# A minibinder against a helix-turn-helix protein

The surface that the binder covered lay toward the C-terminal end of its target, a helix-turn-helix protein. It was a mostly helical stretch, with aromatic and aliphatic side chains set among charged ones. The binder, an 80-residue minibinder, met it with three helices and their adjoining loops. All structures and binding effects described here were inferred by computation, not observed in experiments.

Target sequence: MSNVSRIHSNKTPQRIHYIPEWAETRHLKQVNIVEELNVDKGLVSKWFKGTLPKPEYLEKLAALFGTDVQGLFREPHDDWLAKFFRDKTEEQKDRAISMLKLFFDQQGNGTGTDGK

Starting binder sequence: SEPASRELLRLLRMFMRRLAAAGGRAEEVLRQLAMAILPLGPSPERAARLVYRESYGSPDAERYAREFKRVYREVRRELQ

Here is the predicted structure of the unmutated complex.
């Protein structure tokens, strides 16, 4: 961060990260982040209100959102992911979900054997 | 809807982890992903960008995206 005066001259938003915006582009609500990171709901709520997460959580959030830690401090400029999902029918999405689950179930079938 | 999009993204993330761990099985994982996203109908360019974006930070992100583009075109041709 080479220009602290620019940050101070822009007094809003007090939040310096874009975690809420990233969550929106990934279709993740706070409860989903709680579940994925196995962290306290109150902690996630504070992050969304502007609290800066500790470095270990920044790394986990970046991985969750498919970006790097630096990306959490930039707006998600490219909304292609939103377009990628938003213009699909529920049938299309359900078929993709079913295929992904089938490939994962091959790895985790309950007998302990390879399912294929 | 938001629940289906969320589930799809979660599963895609899990596939990206599988890809990172695949070693010599990377092409098999890419092929599975291509078969799964084909119903969504993306162009090969959009499909490759998905892999690139979800692999961001990996030293292999560009290679996986390029390989996925090729594999996705092959799968689409085979299954149309």

Each design carried one mutation in the binder and was compared with the incumbent, the best design up to that point.

## Helix 3 and the target around W80 and F84

Binding to the target after L50A was predicted to be reduced. In the starting design, the binder's L50 rested against the target's W80 and F84, and with alanine there the binder could not be placed with confidence. Leucine can fill the space beside aromatic rings, whereas alanine offers only a methyl group, so the mutation probably removed useful nonpolar packing. The starting design remained the incumbent.

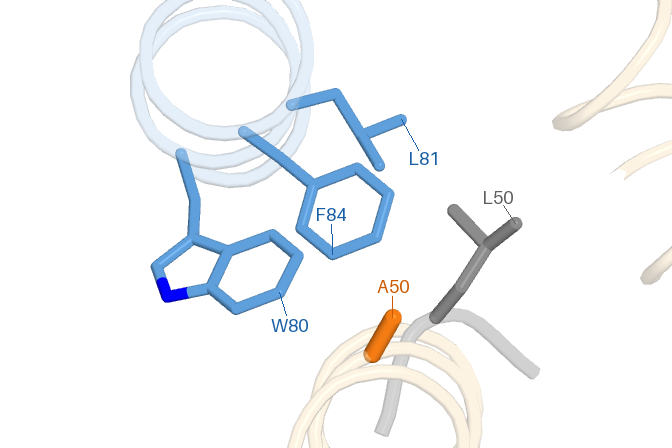
L50A, with the old side chain in gray, the new one in orange and the target's W80, L81 and F84 in blue. Throughout, dashed lines are the polar contacts of just the one model drawn; some don't hold up in repeat predictions, and the text doesn't count them.

The R46T variant was predicted to bind about as tightly as the incumbent. The arginine, on helix 3, had only grazed the target's K83 and F84, while threonine settled against F84. Elsewhere, the binder's R18 gained a hydrogen bond to the backbone of target F103 and its E54 reached target H77, but its L50 lost target F84 and its A4 lost target K93. These gains and losses may have cancelled, and R46 was kept.

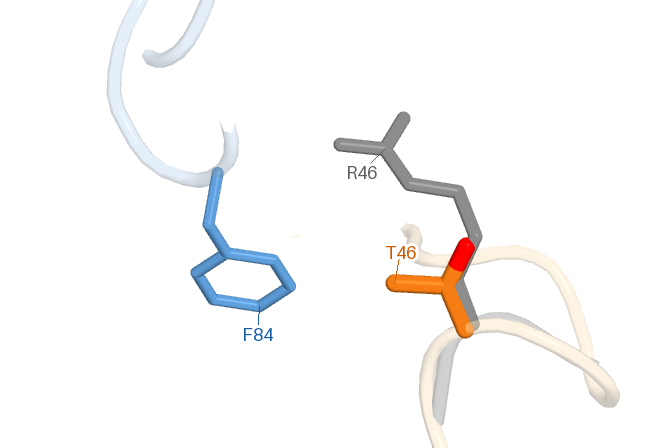
R46T beside the target's F84, with the old binder superimposed on the new pose.

After E54L, the computed affinity for the target was much higher. The glutamate had made only glancing contact with the target's R26, and the leucine had no consistent partner, so direct contacts did not explain the gain. The binder shifted, however. Its R53 left the like-charged target R26 and came to lie against target H77 and L81, while its R18 formed a hydrogen bond to the backbone of target F103.

One plausible reading is that losing a carboxylate, which is costly to shield from water, let helix 3 sit more comfortably near a largely nonpolar patch. E54L was carried forward in the new incumbent.

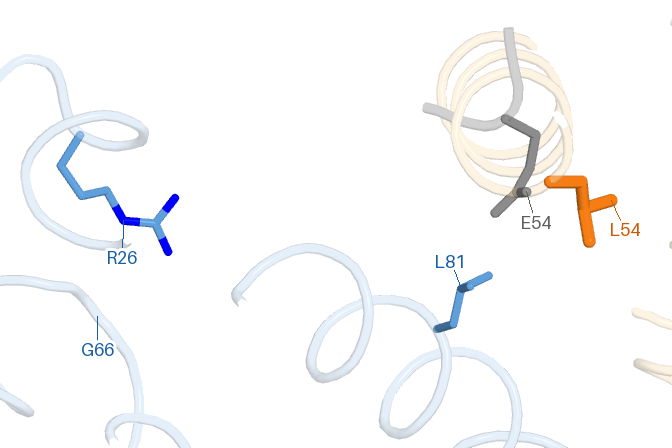
E54L with the target's R26, G66 and L81.

## Helix 1 and the target from F85 to F104

With M14L, the binder was predicted to grip the target about as well as before. Methionine and leucine both lay against the target's F104, suggesting that either medium-sized nonpolar side chain could cover that ring. The binder's R53 also moved back near the like-charged target R26, at no evident net cost. The mutation was not retained.

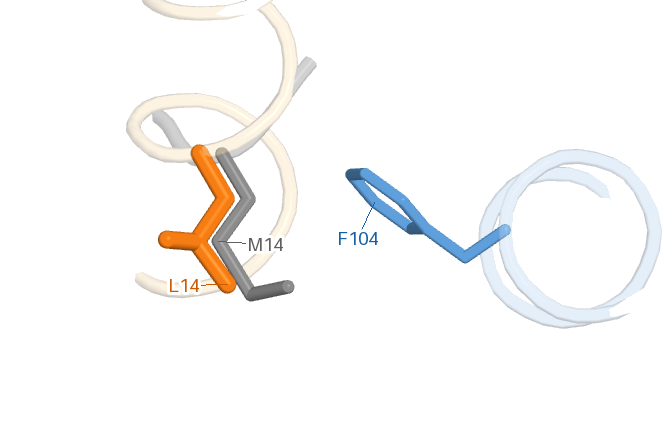
M14L next to the target's F104.

With F15I, the binder appeared in the model to bind just as tightly. The phenylalanine had spanned the target's L100, F103 and F104, whereas the smaller isoleucine reached only L100. The binder's R18 lost its hydrogen bond to the target backbone, and its A36 replaced its M35 against target M99. The contacts did not explain why giving up the aromatic partners cost so little. The incumbent kept F15.

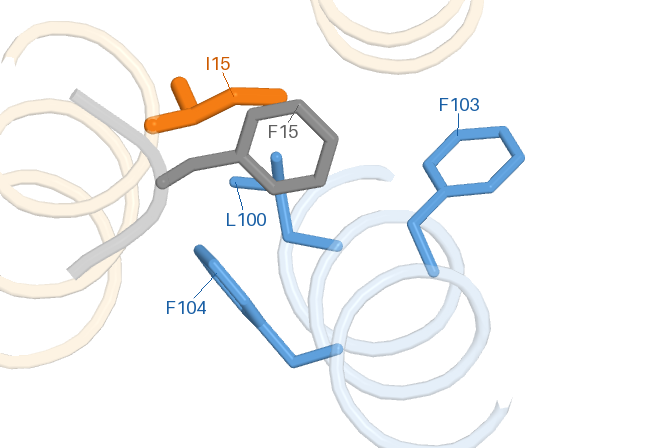
F15I with the target's L100, F103 and F104.

Predicted binding after L8E was greatly reduced. The binder's L8 had nestled among the target's F85, K93, A96 and I97, and the glutamate variant yielded no reliable binding arrangement. Although a lysine was nearby, these surroundings were mostly hydrocarbon, as is much of lysine's own side chain. A carboxylate there would probably shed its water with little compensation. L8 stayed.

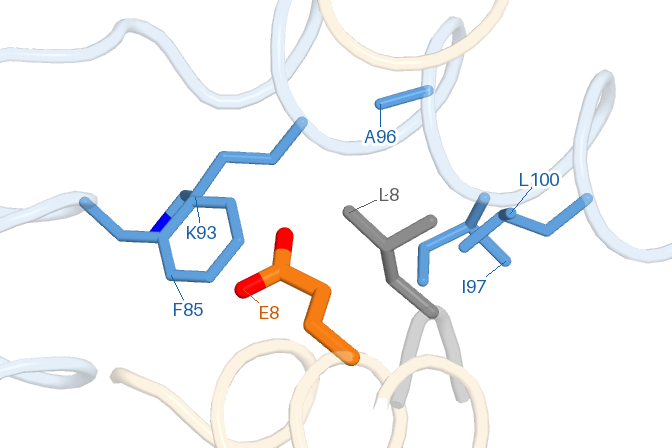
L8E among the target's F85, K93, A96, I97 and L100.

## Helix 3 and the loop before it

The R53M variant was predicted to bind more tightly than the incumbent. Methionine touched the same target residues as arginine had, H77, W80 and L81, and the only change elsewhere was that the binder's S5 lost contact with target F85. Since the partners were unchanged, the benefit probably came from the character of the side chain: a neutral group may suit this patch better than a positive one. R53M joined E54L in the incumbent.

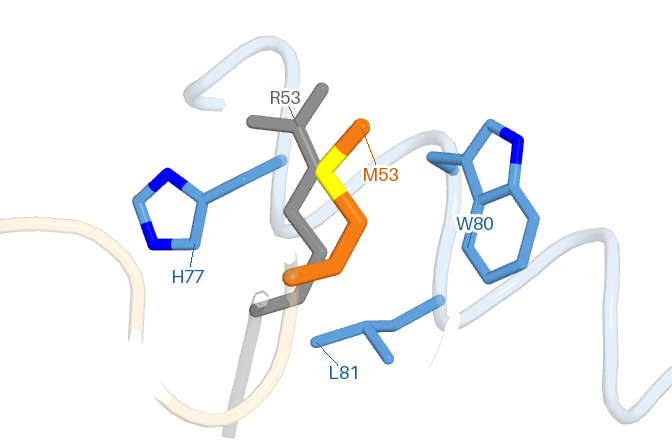
R53M beside the target's H77, W80 and L81.

After P42F, the modelled affinity was much lower. The proline, in the loop between helices 2 and 3, had touched the target's F84, and phenylalanine extended that contact to F85 and K88. Among other rearrangements, the binder's L40 lost a backbone hydrogen bond with target Q92, its M53 lost target H77, and its R49 moved from target W80 to F84.

Wider contact at the mutated position was therefore no guarantee of a better design. Proline restricts the backbone and may have held the loop in a useful shape, or the bulky ring may have displaced its neighbours. The mutation was dropped.

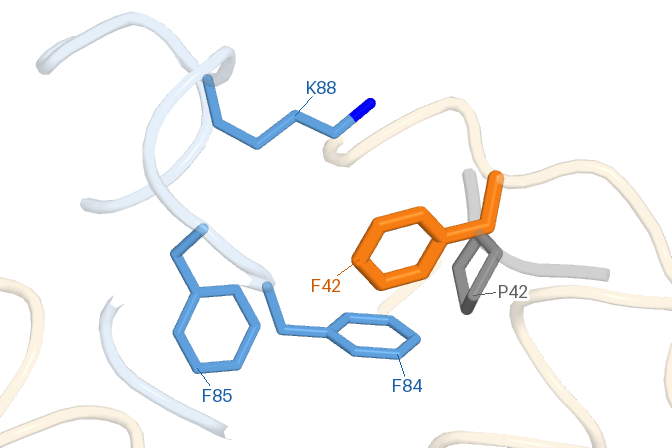
P42F with the target's F84, F85 and K88.

## The two ends of the target's binding surface

With R18V, the binder's predicted grip was about the same. The arginine, on helix 1, had hydrogen-bonded to the backbone of the target's F103 and leaned on Q107. Valine's side chain cannot form such a bond, but it made nonpolar contact with target F103, which the binder's M35 no longer touched. The hydrogen bond thus seemed dispensable, and the incumbent was unchanged.

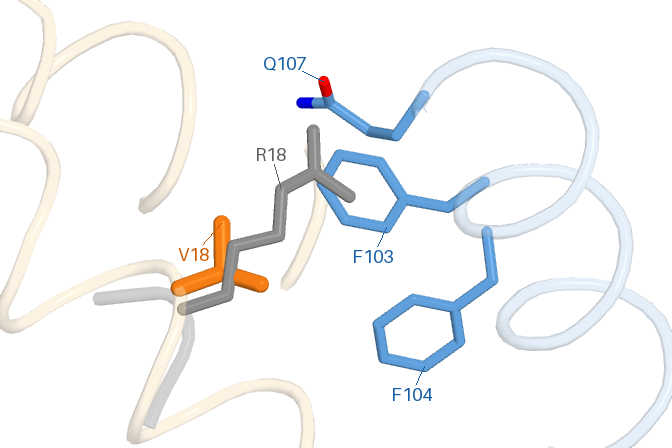
R18V near the target's F103, F104 and Q107.

With M53N, the binder appeared by computation to hold the target just as tightly. Asparagine kept methionine's contacts with the target's H77, W80 and L81, despite being shorter and polar. This refined the interpretation of R53M. Had hydrophobicity been the main benefit, asparagine should have given it up, so removal of arginine's charge or bulk was the likelier explanation. M53 remained in place.

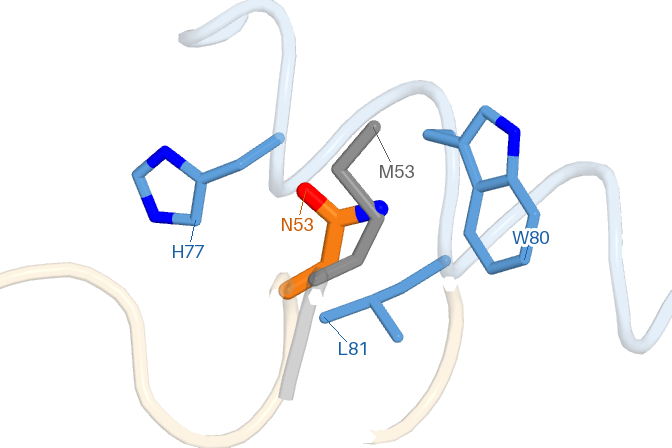
M53N with the target's H77, W80 and L81.

## Helices 1 and 3 around the target's D78 to F85

Binding after L8W was predicted to fall sharply. Leucine had fitted between the target's F85, K93, A96 and I97, but with tryptophan no dependable model of the complex emerged. Tryptophan is largely nonpolar, so its broad, rigid ring system was the likely difficulty. Together with L8E, this suggested a site selective for both size and polarity. The incumbent kept its leucine.

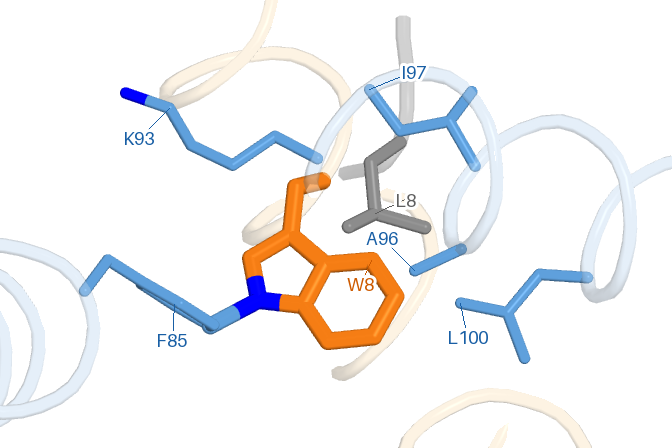
L8W among the target's F85, K93, A96, I97 and L100.

The L12V variant was expected to bind about as well as the incumbent. Leucine had bridged the target's F85 and L100, and the shorter valine retained only F85. Meanwhile, the binder's L40 and L50 both gained contact with target F85, perhaps making up for the smaller side chain. The mutation was not carried forward.

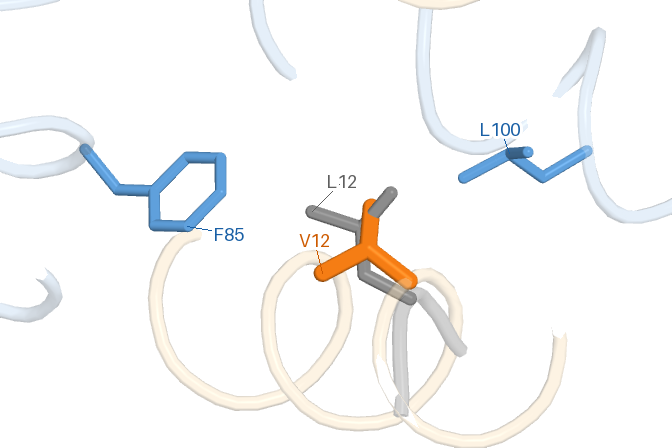
L12V beside the target's F85 and L100.

After L50K, the predicted affinity was far lower. The leucine had lain against the target's W80 and F84, and the lysine variant could not be positioned reliably. Lysine can interact favorably with aromatic rings, but here it probably brought a charge into a sheltered space better filled by a branched hydrocarbon. With alanine also having fared worse, the position seemed to need both bulk and nonpolar character. L50 was retained.

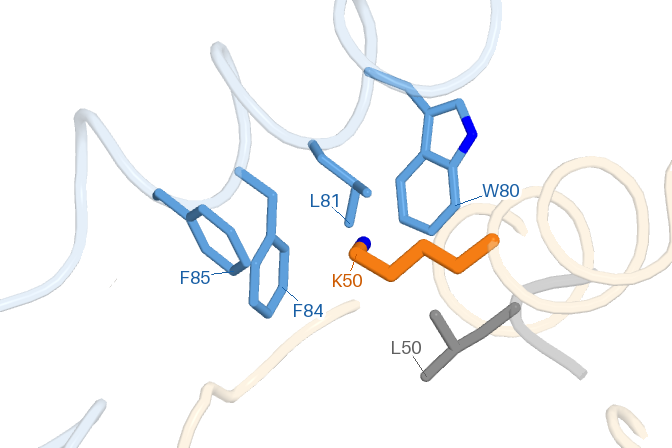
L50K with the target's W80, L81, F84 and F85.

With R13A, the binder was predicted to grip the target less well. The arginine had reached from helix 1 to form a salt bridge with the target's D78, whereas alanine made no lasting contact. No other contacts changed, which made the missing charge pair the simplest explanation. R13 stayed in the incumbent.

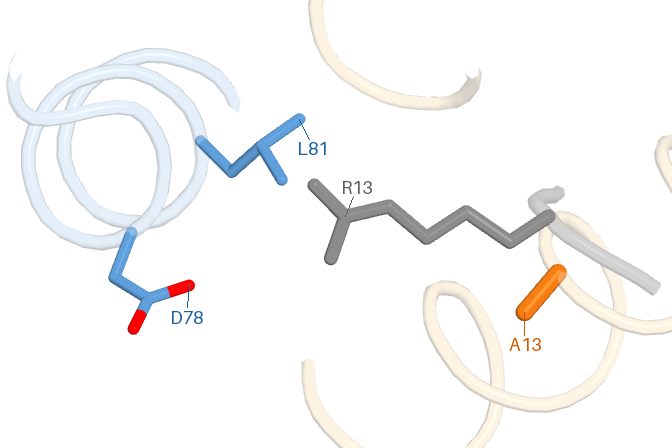
R13A near the target's D78 and L81.

With R46K, the modelled binder appeared to bind as tightly as before. Arginine lay against the target's F84 in this incumbent, and lysine touched both F84 and W80. The exchange preserved a long, positively charged side chain, although the earlier tolerance of threonine suggested that neither length nor charge mattered much here. The mutation was not adopted.

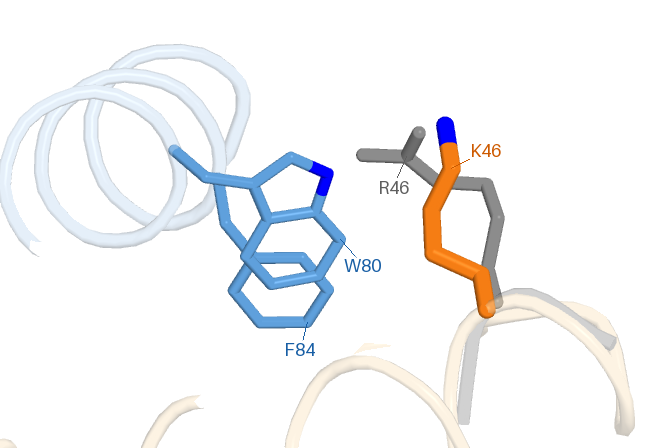
R46K beside the target's W80 and F84.

## Helix 2 and the binder's N-terminus

Computed binding after A36F was essentially unchanged. Alanine, on helix 2, had contacted the target's M99 and L100, and phenylalanine added F103. The binder's M35 lost that same ring, while its R18 traded contact with target Q107 for packing against F103. There was apparently room for a large side chain, but it may only have redistributed the packing. A36 was kept.

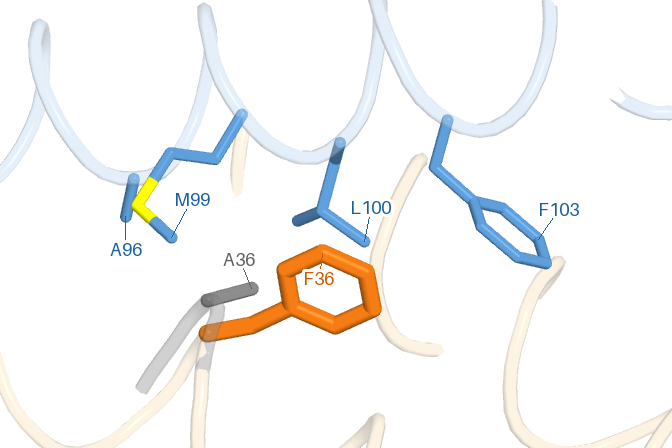
A36F with the target's A96, M99, L100 and F103.

The S1P variant was predicted to bind about as tightly as the incumbent. Serine had made backbone hydrogen bonds with the target's E90 and K93, along with a side-chain bond to E90, while proline found no stable partner. The binder's E2 gained a salt bridge with target K93 but also approached the like-charged target E90. Hydrogen bonds at a mobile chain end compete with water and may have contributed little. The incumbent stood.

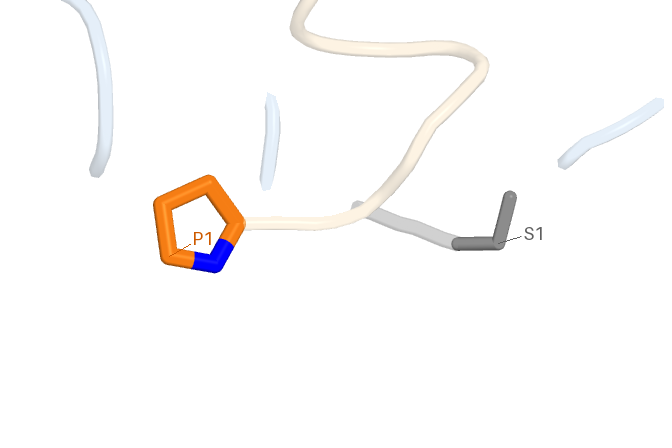
S1P, with the old binder superimposed on the new pose and no target residue near enough to be drawn.

## The whole interface

The best design overall carried E54L and R53M. It was predicted to bind far better than the starting design, and its interface was modelled with confidence. In that complex, the binder's L54 touched the target's L81, alongside the binder's M53.

Final binder sequence: SEPASRELLRLLRMFMRRLAAAGGRAEEVLRQLAMAILPLGPSPERAARLVYMLSYGSPDAERYAREFKRVYREVRRELQ

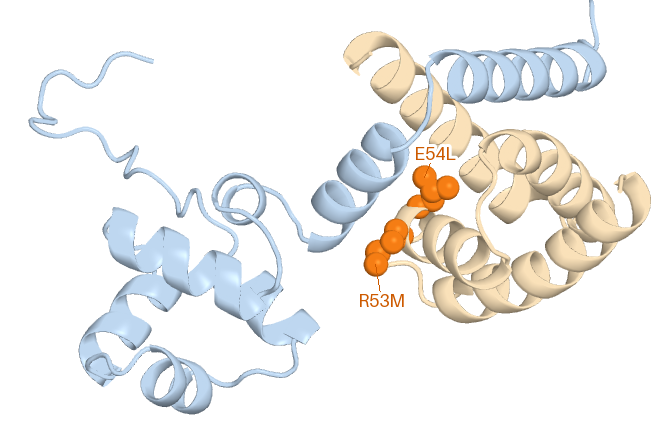
The final complex, with the target in pale blue, the binder in pale orange and the side chains changed by E54L and R53M as orange spheres.

The predictions favored a binder that met this target's nonpolar surface with well-fitted aliphatic side chains. The clearest cases were the binder's L8, among target F85, K93, A96 and I97, and its L50, against target W80 and F84. Near target H77 and L81, they favored leucine over glutamate at binder position 54 and a neutral residue at 53, where methionine and asparagine served about equally. They also favored keeping proline at binder position 42 and arginine at 13, opposite target D78.

Binder positions 1, 12, 14, 15, 18, 36 and 46 tolerated the particular substitutions tried, each made alone, without predicted benefit. The changes to avoid in the binder, according to the predictions, were a negative charge or an oversized ring at 8, a positive charge or a very small side chain at 50, a bulky aromatic in place of the proline at 42, and loss of the salt bridge from 13.